# Fitting a nanobody to a TTF-type domain-containing protein

This site on the target, a TTF-type domain-containing protein from flowering plants, posed a mixed chemical problem: leucines and phenylalanines lay beside charged loops. A binder had to cover nonpolar surface while leaving nearby charges either paired or exposed to water. All structures and binding outcomes here came from computational prediction, with nothing measured in an assay.

Target sequence: MVDILLQKGPKRDKSIRHGPRDKISRRFSATAYSRVLPNGETCDREWLVYSKDLDKIFCFCCKLLRKGLVRGSLANEGFSDWIHLSGRLQQHETSREHVTNMSTWYDLRTRLKNNQTIDKVAQ

Starting nanobody: QVQLVESGGGLVQAGGSLRLSCAASGRTSSVDLMGWFRQAPGKEREIVGAILWIDGNTYYADSVRGRVTISRDYAQNTVYLQMNSLKPEDTAVYYCAAKVLRLTSSGVLLTNFDYWGQGTQVTVSS

Predicted complex (target, then binder):
């Protein structure tokens, strides 16, 4: 059961292109889900999820796979300082904790995918 | 800690619908997963379904798939179980449960739910 939810990854409401504007007219935009790599290619930030209820973004793997005390709003209460979003995403993506949690998450998803091809996911 | 209180159980005719509620209180900010379980007389407790708190994604057991919906009200710290097309075999005590996800030092996820409600009886008459 928990394994299936982690295998699915974050649930995104694809109908949401923008969140509400804040005091300085900034907002969440669904373009935040895409990262431009140094070679010019674009990839999805699979770890990123926007909560409409909170008007905040989270790191799925850092929020769910954390060990002990974790710094940063992406792993805790959610991030909504939209004017600083680009810098925060870059900082988060290179942090040791995020890289570790992404690796752990990738390992878990790979093991579950292999089990699904052999037998039904159990829990 | 976290306290869970179920409500909404009762007697319903086969083919009917029922909505259970689970109000969470206490240190709810650490809860990652909410689940519904049921236990019929003489049977082991079984999962009905679960909802991941951060994004609302759901899991449903095969025995109830297509007939139940789990939803949440974030502001009220409440999880709902909507049950439709009820059958006599759905008769059970229904429990709400909550889990804080933890990895062991070896990277294995602990699967047991940490907090449990008292249960609410659902009886489906034929």
């Amino acid at each position: 059961m928990v394994d299936i939810l982690l295998q699915k990854g974050p649930k995104r409401d694809k109908s949401i292109r923008h969140g509400p504007r804040d005091k300085i007219s900034r907002r969440f935009s669904a373009t935040a889900y895409s990262r431009v790599l140094p070679n010019g290619e674009t990839c999805d930030r699979e770890w990123l999820v926007y909560s409409k209820d909170l008007d905040k973004i989270f790191c799925f793997c850092c929020k769910l796979l954390r060990k002990g005390l974790v710094r940063g709003s992406l792993a805790n209460e959610g991030f909504s300082d939209w004017i600083h979003l680009s810098g925060r995403l870059q900082q988060h993506e290179t942090s040791r904790e995020h890289v570790t949690n992404m690796s752990t998450w990738y390992d878990l998803r790979t093991r579950l995918k292999n089990n699904q091809t052999i037998d039904k996911v159990a829990q | 800690q976290v306290q869970l209180v179920e409500s909404g159980g009762g007697l319903v005719q086969a083919g009917g619908s029922l909505r259970l509620s689970c109000a969470a209180s206490g240190r709810t900010s650490s809860v990652d997963l909410m689940g519904w379980f049921r236990q019929a007389p003489g049977k082991e407790r079984e999962i009905v379904g679960a909802i991941l708190w951060i994004d609302g994604n759901t899991y449903y057991a095969d025995s109830v798939r297509g007939r139940v919906t789990i939803s949440r009200d974030y502001a009220q710290n409440t999880v709902y179980l909507q049950m439709n097309s009820l059958k006599p075999e759905d008769t059970a005590v229904y429990y709400c449960a909550a889990k804080v996800l933890r990895l062991t030092s070896s990277g294995v996820l602990l699967t047991n739910f940490d907090y449990w409600g008292q249960g609410t009886q659902v009886t489906v008459s034929s």

Numbering runs sequentially along each chain. Every change was made in the binder, and each candidate was compared with the best so far, called the working design.

## D32N and L52V

D32 in CDR1 formed a salt bridge with target R66 and touched target L64, while L52 in CDR2 rested against target F60 and L64. In the D32N/L52V variant, the predicted interaction was greatly weakened. No reliable pose emerged. Removing the charge or shortening the leucine could each have been responsible.

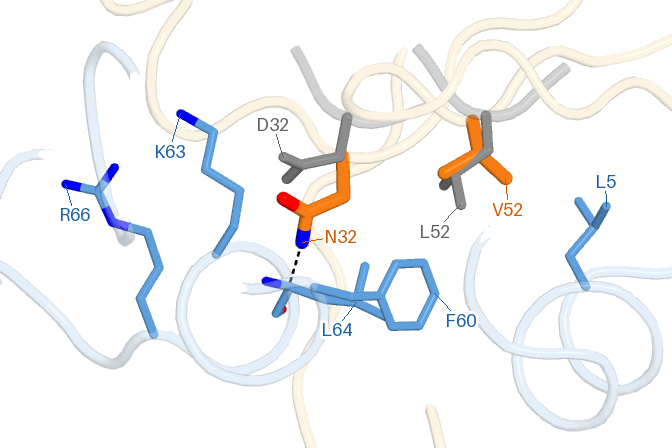
D32N and L52V near target F60, L64 and R66, with old side chains gray, new ones orange and target residues blue. Only one of the repeated predictions is pictured each time, with dashes for its possible hydrogen bonds; the discussion ignores those that don't recur across predictions.

## N57W and K99Q

N57 in CDR2 touched target L5 and K11, whereas K99 in CDR3 had no regular partner. The N57W/K99Q variant was predicted to engage the target far less strongly than the working design. Its placement was uncertain, so crowding by tryptophan remained only a guess.

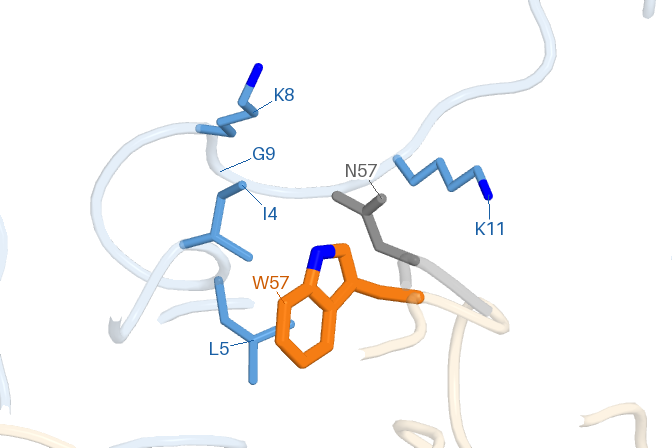
N57W beside target L5, G9 and K11.

## W53N and G56D

In CDR2, W53 made no consistent contact and G56 only grazed target K11. W53N with G56D gave a likely better binder, which became the working design.

N53 brushed target S51 and L54, while D56 sat near the like charge of target D53, hardly an explanation for a gain. The benefit may have been indirect: binder D32 gained a salt bridge to target K63, and binder N57 a hydrogen bond to the backbone of target G9.

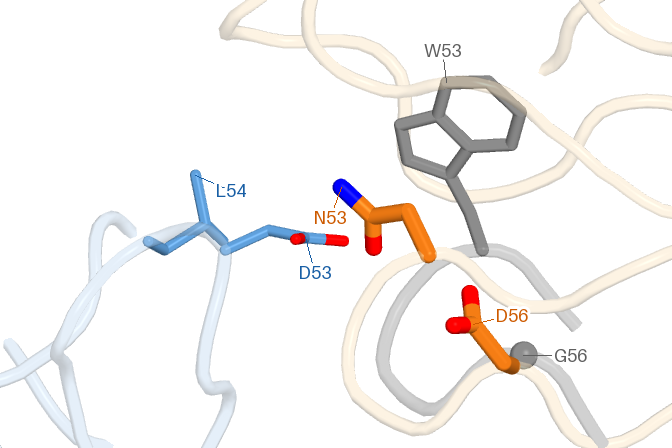
G56D and W53N near target D53 and L54.

## Y59W and V108L

Y59 in CDR2 lay against target M1 and I4, and V108 in CDR3 lacked a stable contact. Against the working design, the Y59W/V108L variant was computed to bind more weakly.

W59 kept the same partners and binder L108 reached target A122. However, the pose shifted and the recently gained bonds to target K63 and G9 disappeared, possibly outweighing the added packing.

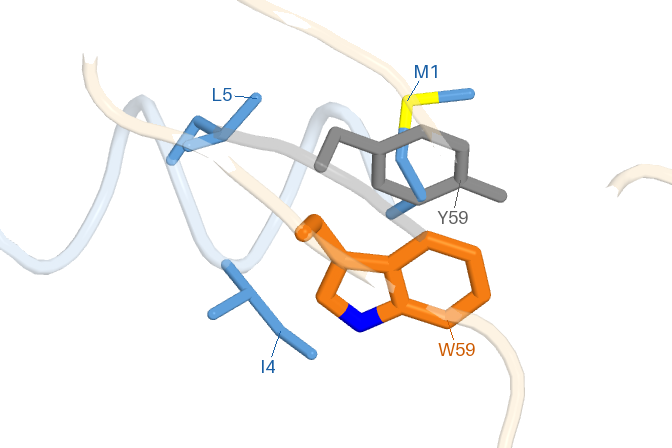
Y59W with target M1, I4 and L5.

## I54M and Y59W

I54 in CDR2 contacted target F58 and K63, and Y59 contacted target M1 and I4. In the I54M/Y59W variant, the modelled interaction was weakened. M54 additionally reached target V49, F60 and L64, and W59 retained its neighbours, so the contacts did not explain the loss.

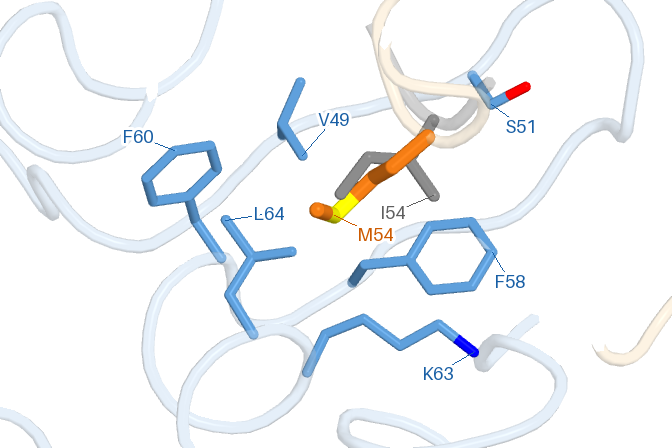
I54M among target V49, F58, F60, K63 and L64.

## I54M and D55L

Next to I54 and its target partners F58 and K63, binder D55 touched target K11 and hydrogen-bonded to its backbone. The I54M/D55L variant was predicted to engage the target more strongly, and both changes were carried forward.

The pose shifted, placing L55 against target F58, F60, K63 and L64, and M54 against target L54, F58 and K63. Two adjacent nonpolar side chains plausibly covered this patch well enough to offset lost polar bonds, including the salt bridge to target K63. Lysine can contribute to such a patch through its hydrocarbon stem.

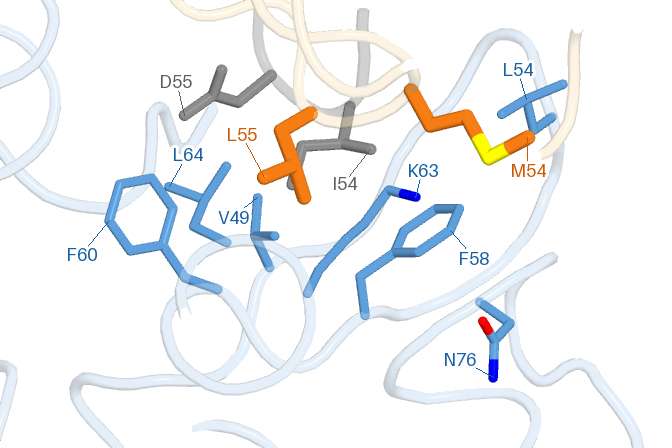
I54M and D55L with target L54, F58, F60, K63 and L64.

## D32R and F113I

Binder D32 still paired with target R66, and F113 in CDR3 leaned on target M1. D32R with F113I made a likely much poorer binder, with no dependable pose. Arginine facing arginine could have been repulsive, though losing the aromatic ring may also have mattered.

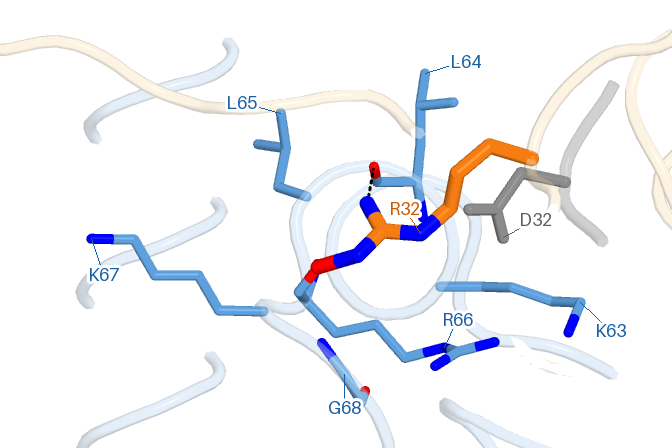
D32R near target K63, R66 and K67.

## Y59W and K99S

Binder Y59 now touched target M1, I4 and L5, while K99 still had no regular partner. Against the working design, the Y59W/K99S variant was expected to bind more tightly, and it was adopted.

W59 met the same residues, and S99 made no lasting contact. The larger ring may have suited the shifted pose, having appeared in two losing candidates earlier. Removing the lysine could equally have helped.

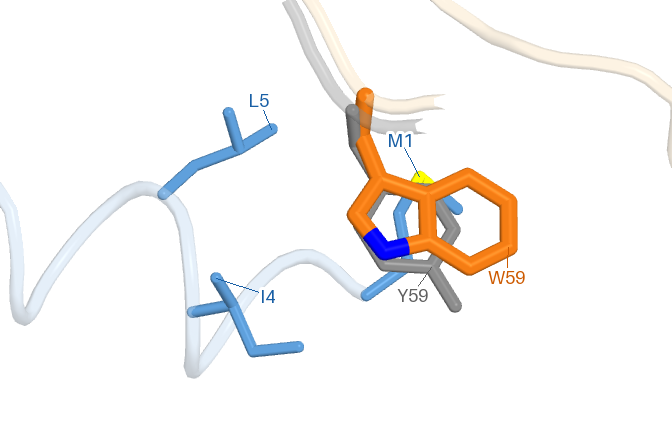
Y59W against target M1, I4 and L5.

## M54T and W59Y

Binder M54 contacted target L54, F58, K63 and E77, and W59 covered target M1, I4 and L5. In the M54T/W59Y variant, the predicted interaction was sharply weakened. T54 lost target E77 and Y59 lost target L5, suggesting that one or both smaller side chains lacked reach.

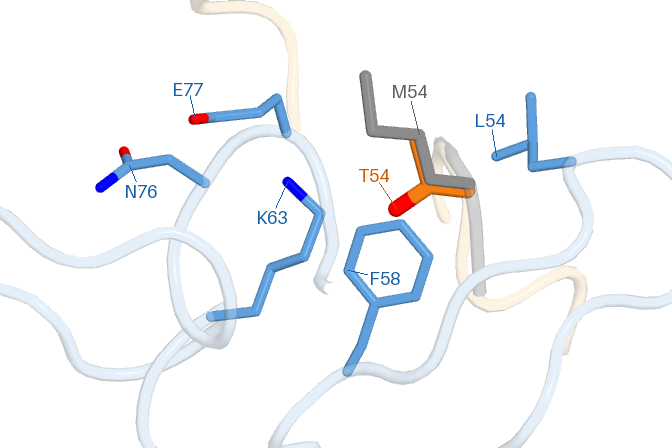
M54T beside target L54, F58, K63 and E77.

## D32N and M54E

Binder D32 held the bridge to target R66, and M54 lay in the patch around target F58. The D32N/M54E variant engaged the target less strongly in the prediction.

E54 formed a salt bridge with target K63, but N32 merely skimmed target K63 and L64. The new ion pair apparently failed to repay the loss of the old one, the cost of partly burying a carboxylate, or both.

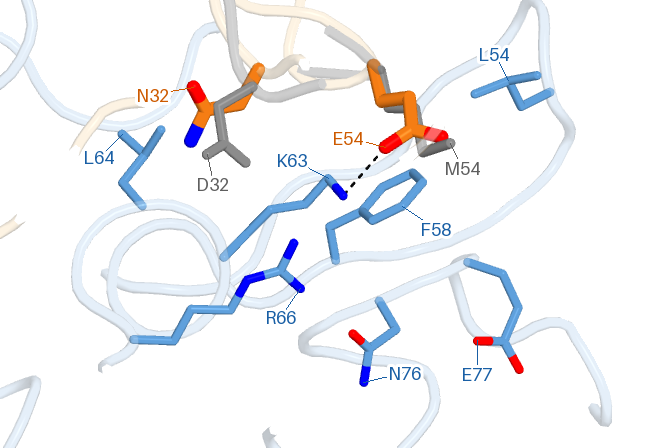
M54E and D32N with target F58, K63, L64 and R66.

## S30T and L55M

S30 in CDR1 grazed target R66, while L55 sat against target F58, F60, K63 and L64. S30T with L55M yielded a likely poorer binder. T30 had no persistent contact, and M55 added target V49. Methionine's flexibility may have carried a cost, but the contacts gave no clear cause.

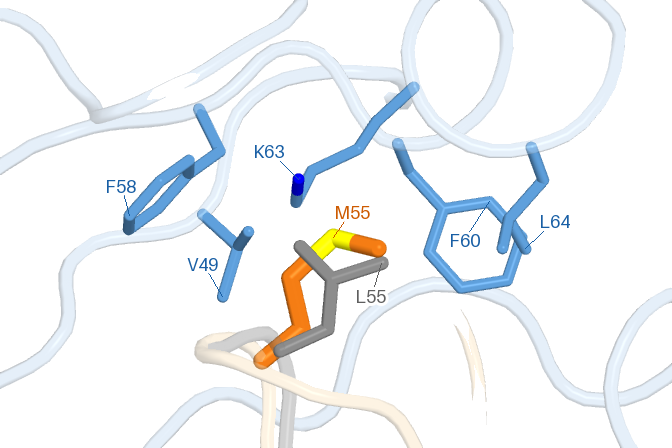
L55M among target V49, F58, F60, K63 and L64.

## L33N and L101S

L33 in CDR1 touched target M1, and L101 in CDR3 touched target V2. Compared with the working design, the L33N/L101S variant was computed to bind far more weakly and could not be placed reliably. The polar replacements probably removed hydrophobic cover from the start of the target chain.

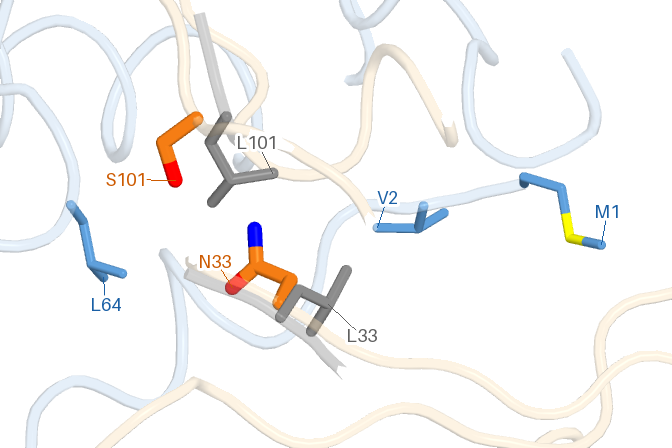
L101S and L33N near target M1, V2 and L64.

## L52F and D56E

Binder L52 nestled against target L5, F60 and L64, and D56 lay near target D53. In the L52F/D56E variant, the modelled interaction was greatly weakened.

F52 kept the same partners, while E56 hydrogen-bonded to target S51 but remained near the like charge. Contacts from binder M54 to target E77 and binder L101 to target V2 vanished, hinting that extra bulk disturbed the fit.

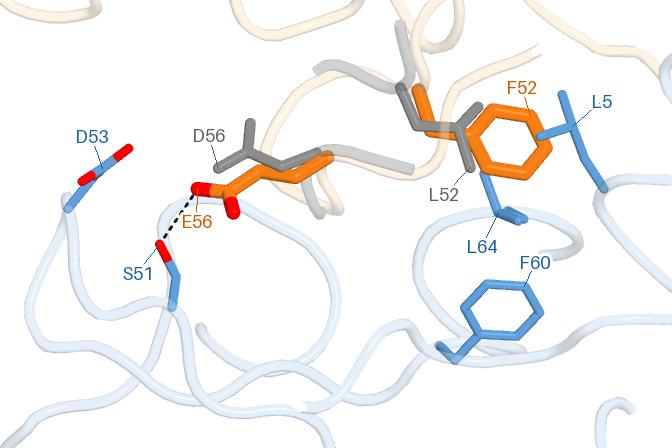
L52F and D56E with target L5, S51, D53, F60 and L64.

## G107M and L109V

In CDR3, the G107 backbone hydrogen-bonded to target R111, and L109 touched target V2, L6 and L65. The G107M/L109V variant was predicted to engage the target about as strongly as the working design, which was retained.

M107 only brushed target L108 and R111, and V109 lost regular contact. Neighbours seemed to compensate: binder V108 reached target V2 and L6, and binder L110 also met target V2.

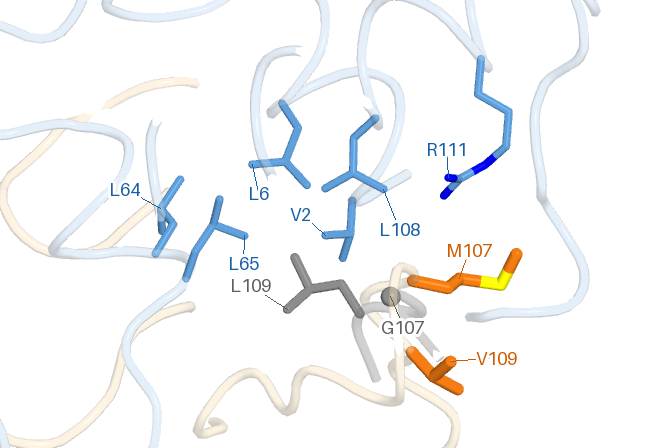
L109V and G107M near target V2, L6, L65 and R111.

## L33Y and S106Q

Binder L33 rested on target M1, and S106 in CDR3 lightly touched target R111. L33Y with S106Q produced a likely far poorer binder. Without a trustworthy pose the cause was unclear, although tyrosine may have been too large beside target M1.

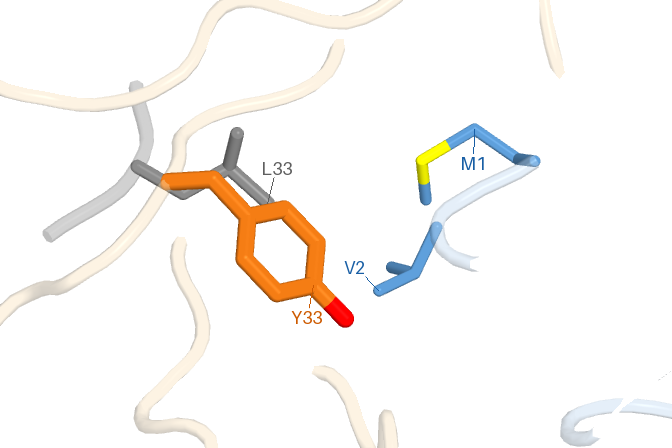
L33Y beside target M1 and V2.

## S30A and L33I

Binder S30 skimmed target R66, and L33 contacted target M1. The S30A/L33I variant and the working design were expected to bind about equally, so neither change was kept. Both contacts survived, consistent with isoleucine preserving leucine's size and nonpolar character.

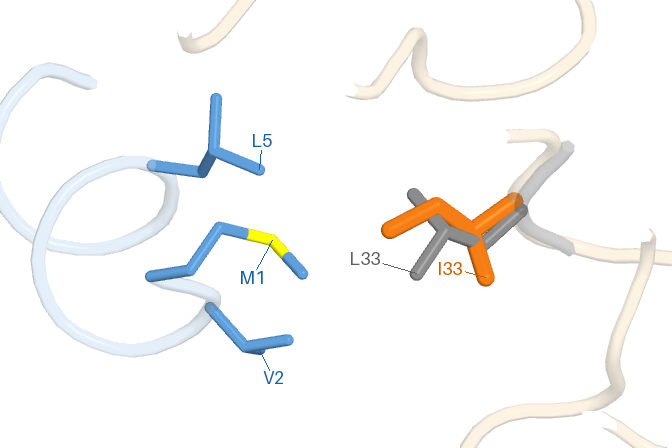
L33I with target M1, V2 and L5.

## M54I and W59Y

Binder M54 spanned target L54, F58, K63 and E77, while W59 lay over target M1, I4 and L5. In the M54I/W59Y variant, the predicted interaction was much weakened.

The pose moved, I54 lost target E77, and Y59 kept only target L5. As with M54T/W59Y, reduced reach was a plausible cause, but the two positions could not be separated.

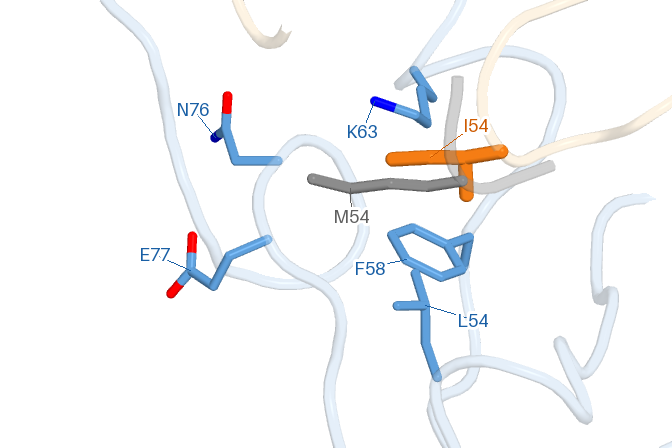
M54I near target L54, F58, K63 and E77.

## M54I and L55D

Binder M54 and L55 shared the surface around target F58 and K63. The M54I/L55D variant was computed to engage the target far less strongly than the working design.

D55 returned to the backbone of target K11, leaving I54 to cover target V49, F58, F60, K63 and L64. This supported the inference that the methionine and leucine pair suited the patch better.

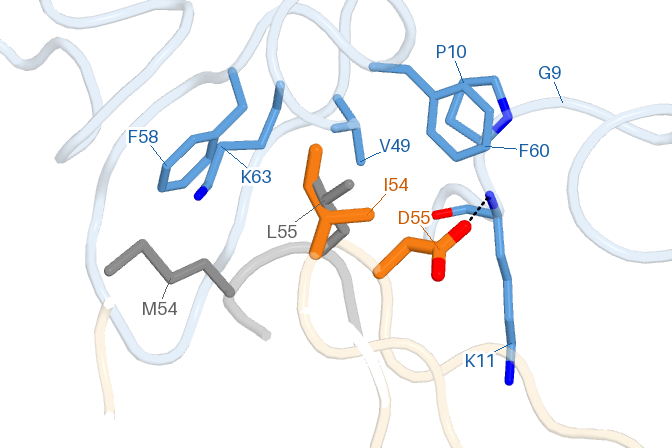
M54I and L55D with target K11, V49, F58, F60 and K63.

## The resulting design

The best design came from the Y59W/K99S candidate and carried W53N, I54M, D55L, G56D, Y59W and K99S. It was predicted to bind far better than the starting nanobody, with a confidently modelled interface.

Final sequence: QVQLVESGGGLVQAGGSLRLSCAASGRTSSVDLMGWFRQAPGKEREIVGAILNMLDNTWYADSVRGRVTISRDYAQNTVYLQMNSLKPEDTAVYYCAASVLRLTSSGVLLTNFDYWGQGTQVTVSS

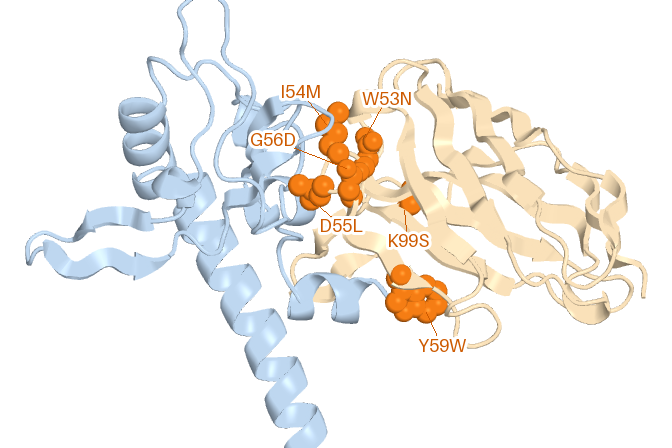
The whole final complex, with the target pale blue, the binder pale orange and side chains that differ from the start as orange spheres.

## What this target wants

The predictions favored nonpolar cover on two surfaces. Binder L52, M54 and L55 covered the patch around target F58, F60, K63 and L64. Aliphatic L33, L101 and L109 and aromatic W59 and F113 of the binder surrounded the target's N-terminal residues. Alongside this packing, the favored design kept acidic D32 facing target R66 and small, polar N57 bonded to the backbone of target G9.

Isoleucine at binder position 33 was tolerated, as was some change at 107 and 109. The predictions disfavored candidates that removed the acid at 32, put polar residues at 33, 54, 55 or 101, or introduced large rings at 33, 52 or 57. Because changes came in pairs, these individual preferences remained inferences, and extra contacts alone did not guarantee better predicted binding.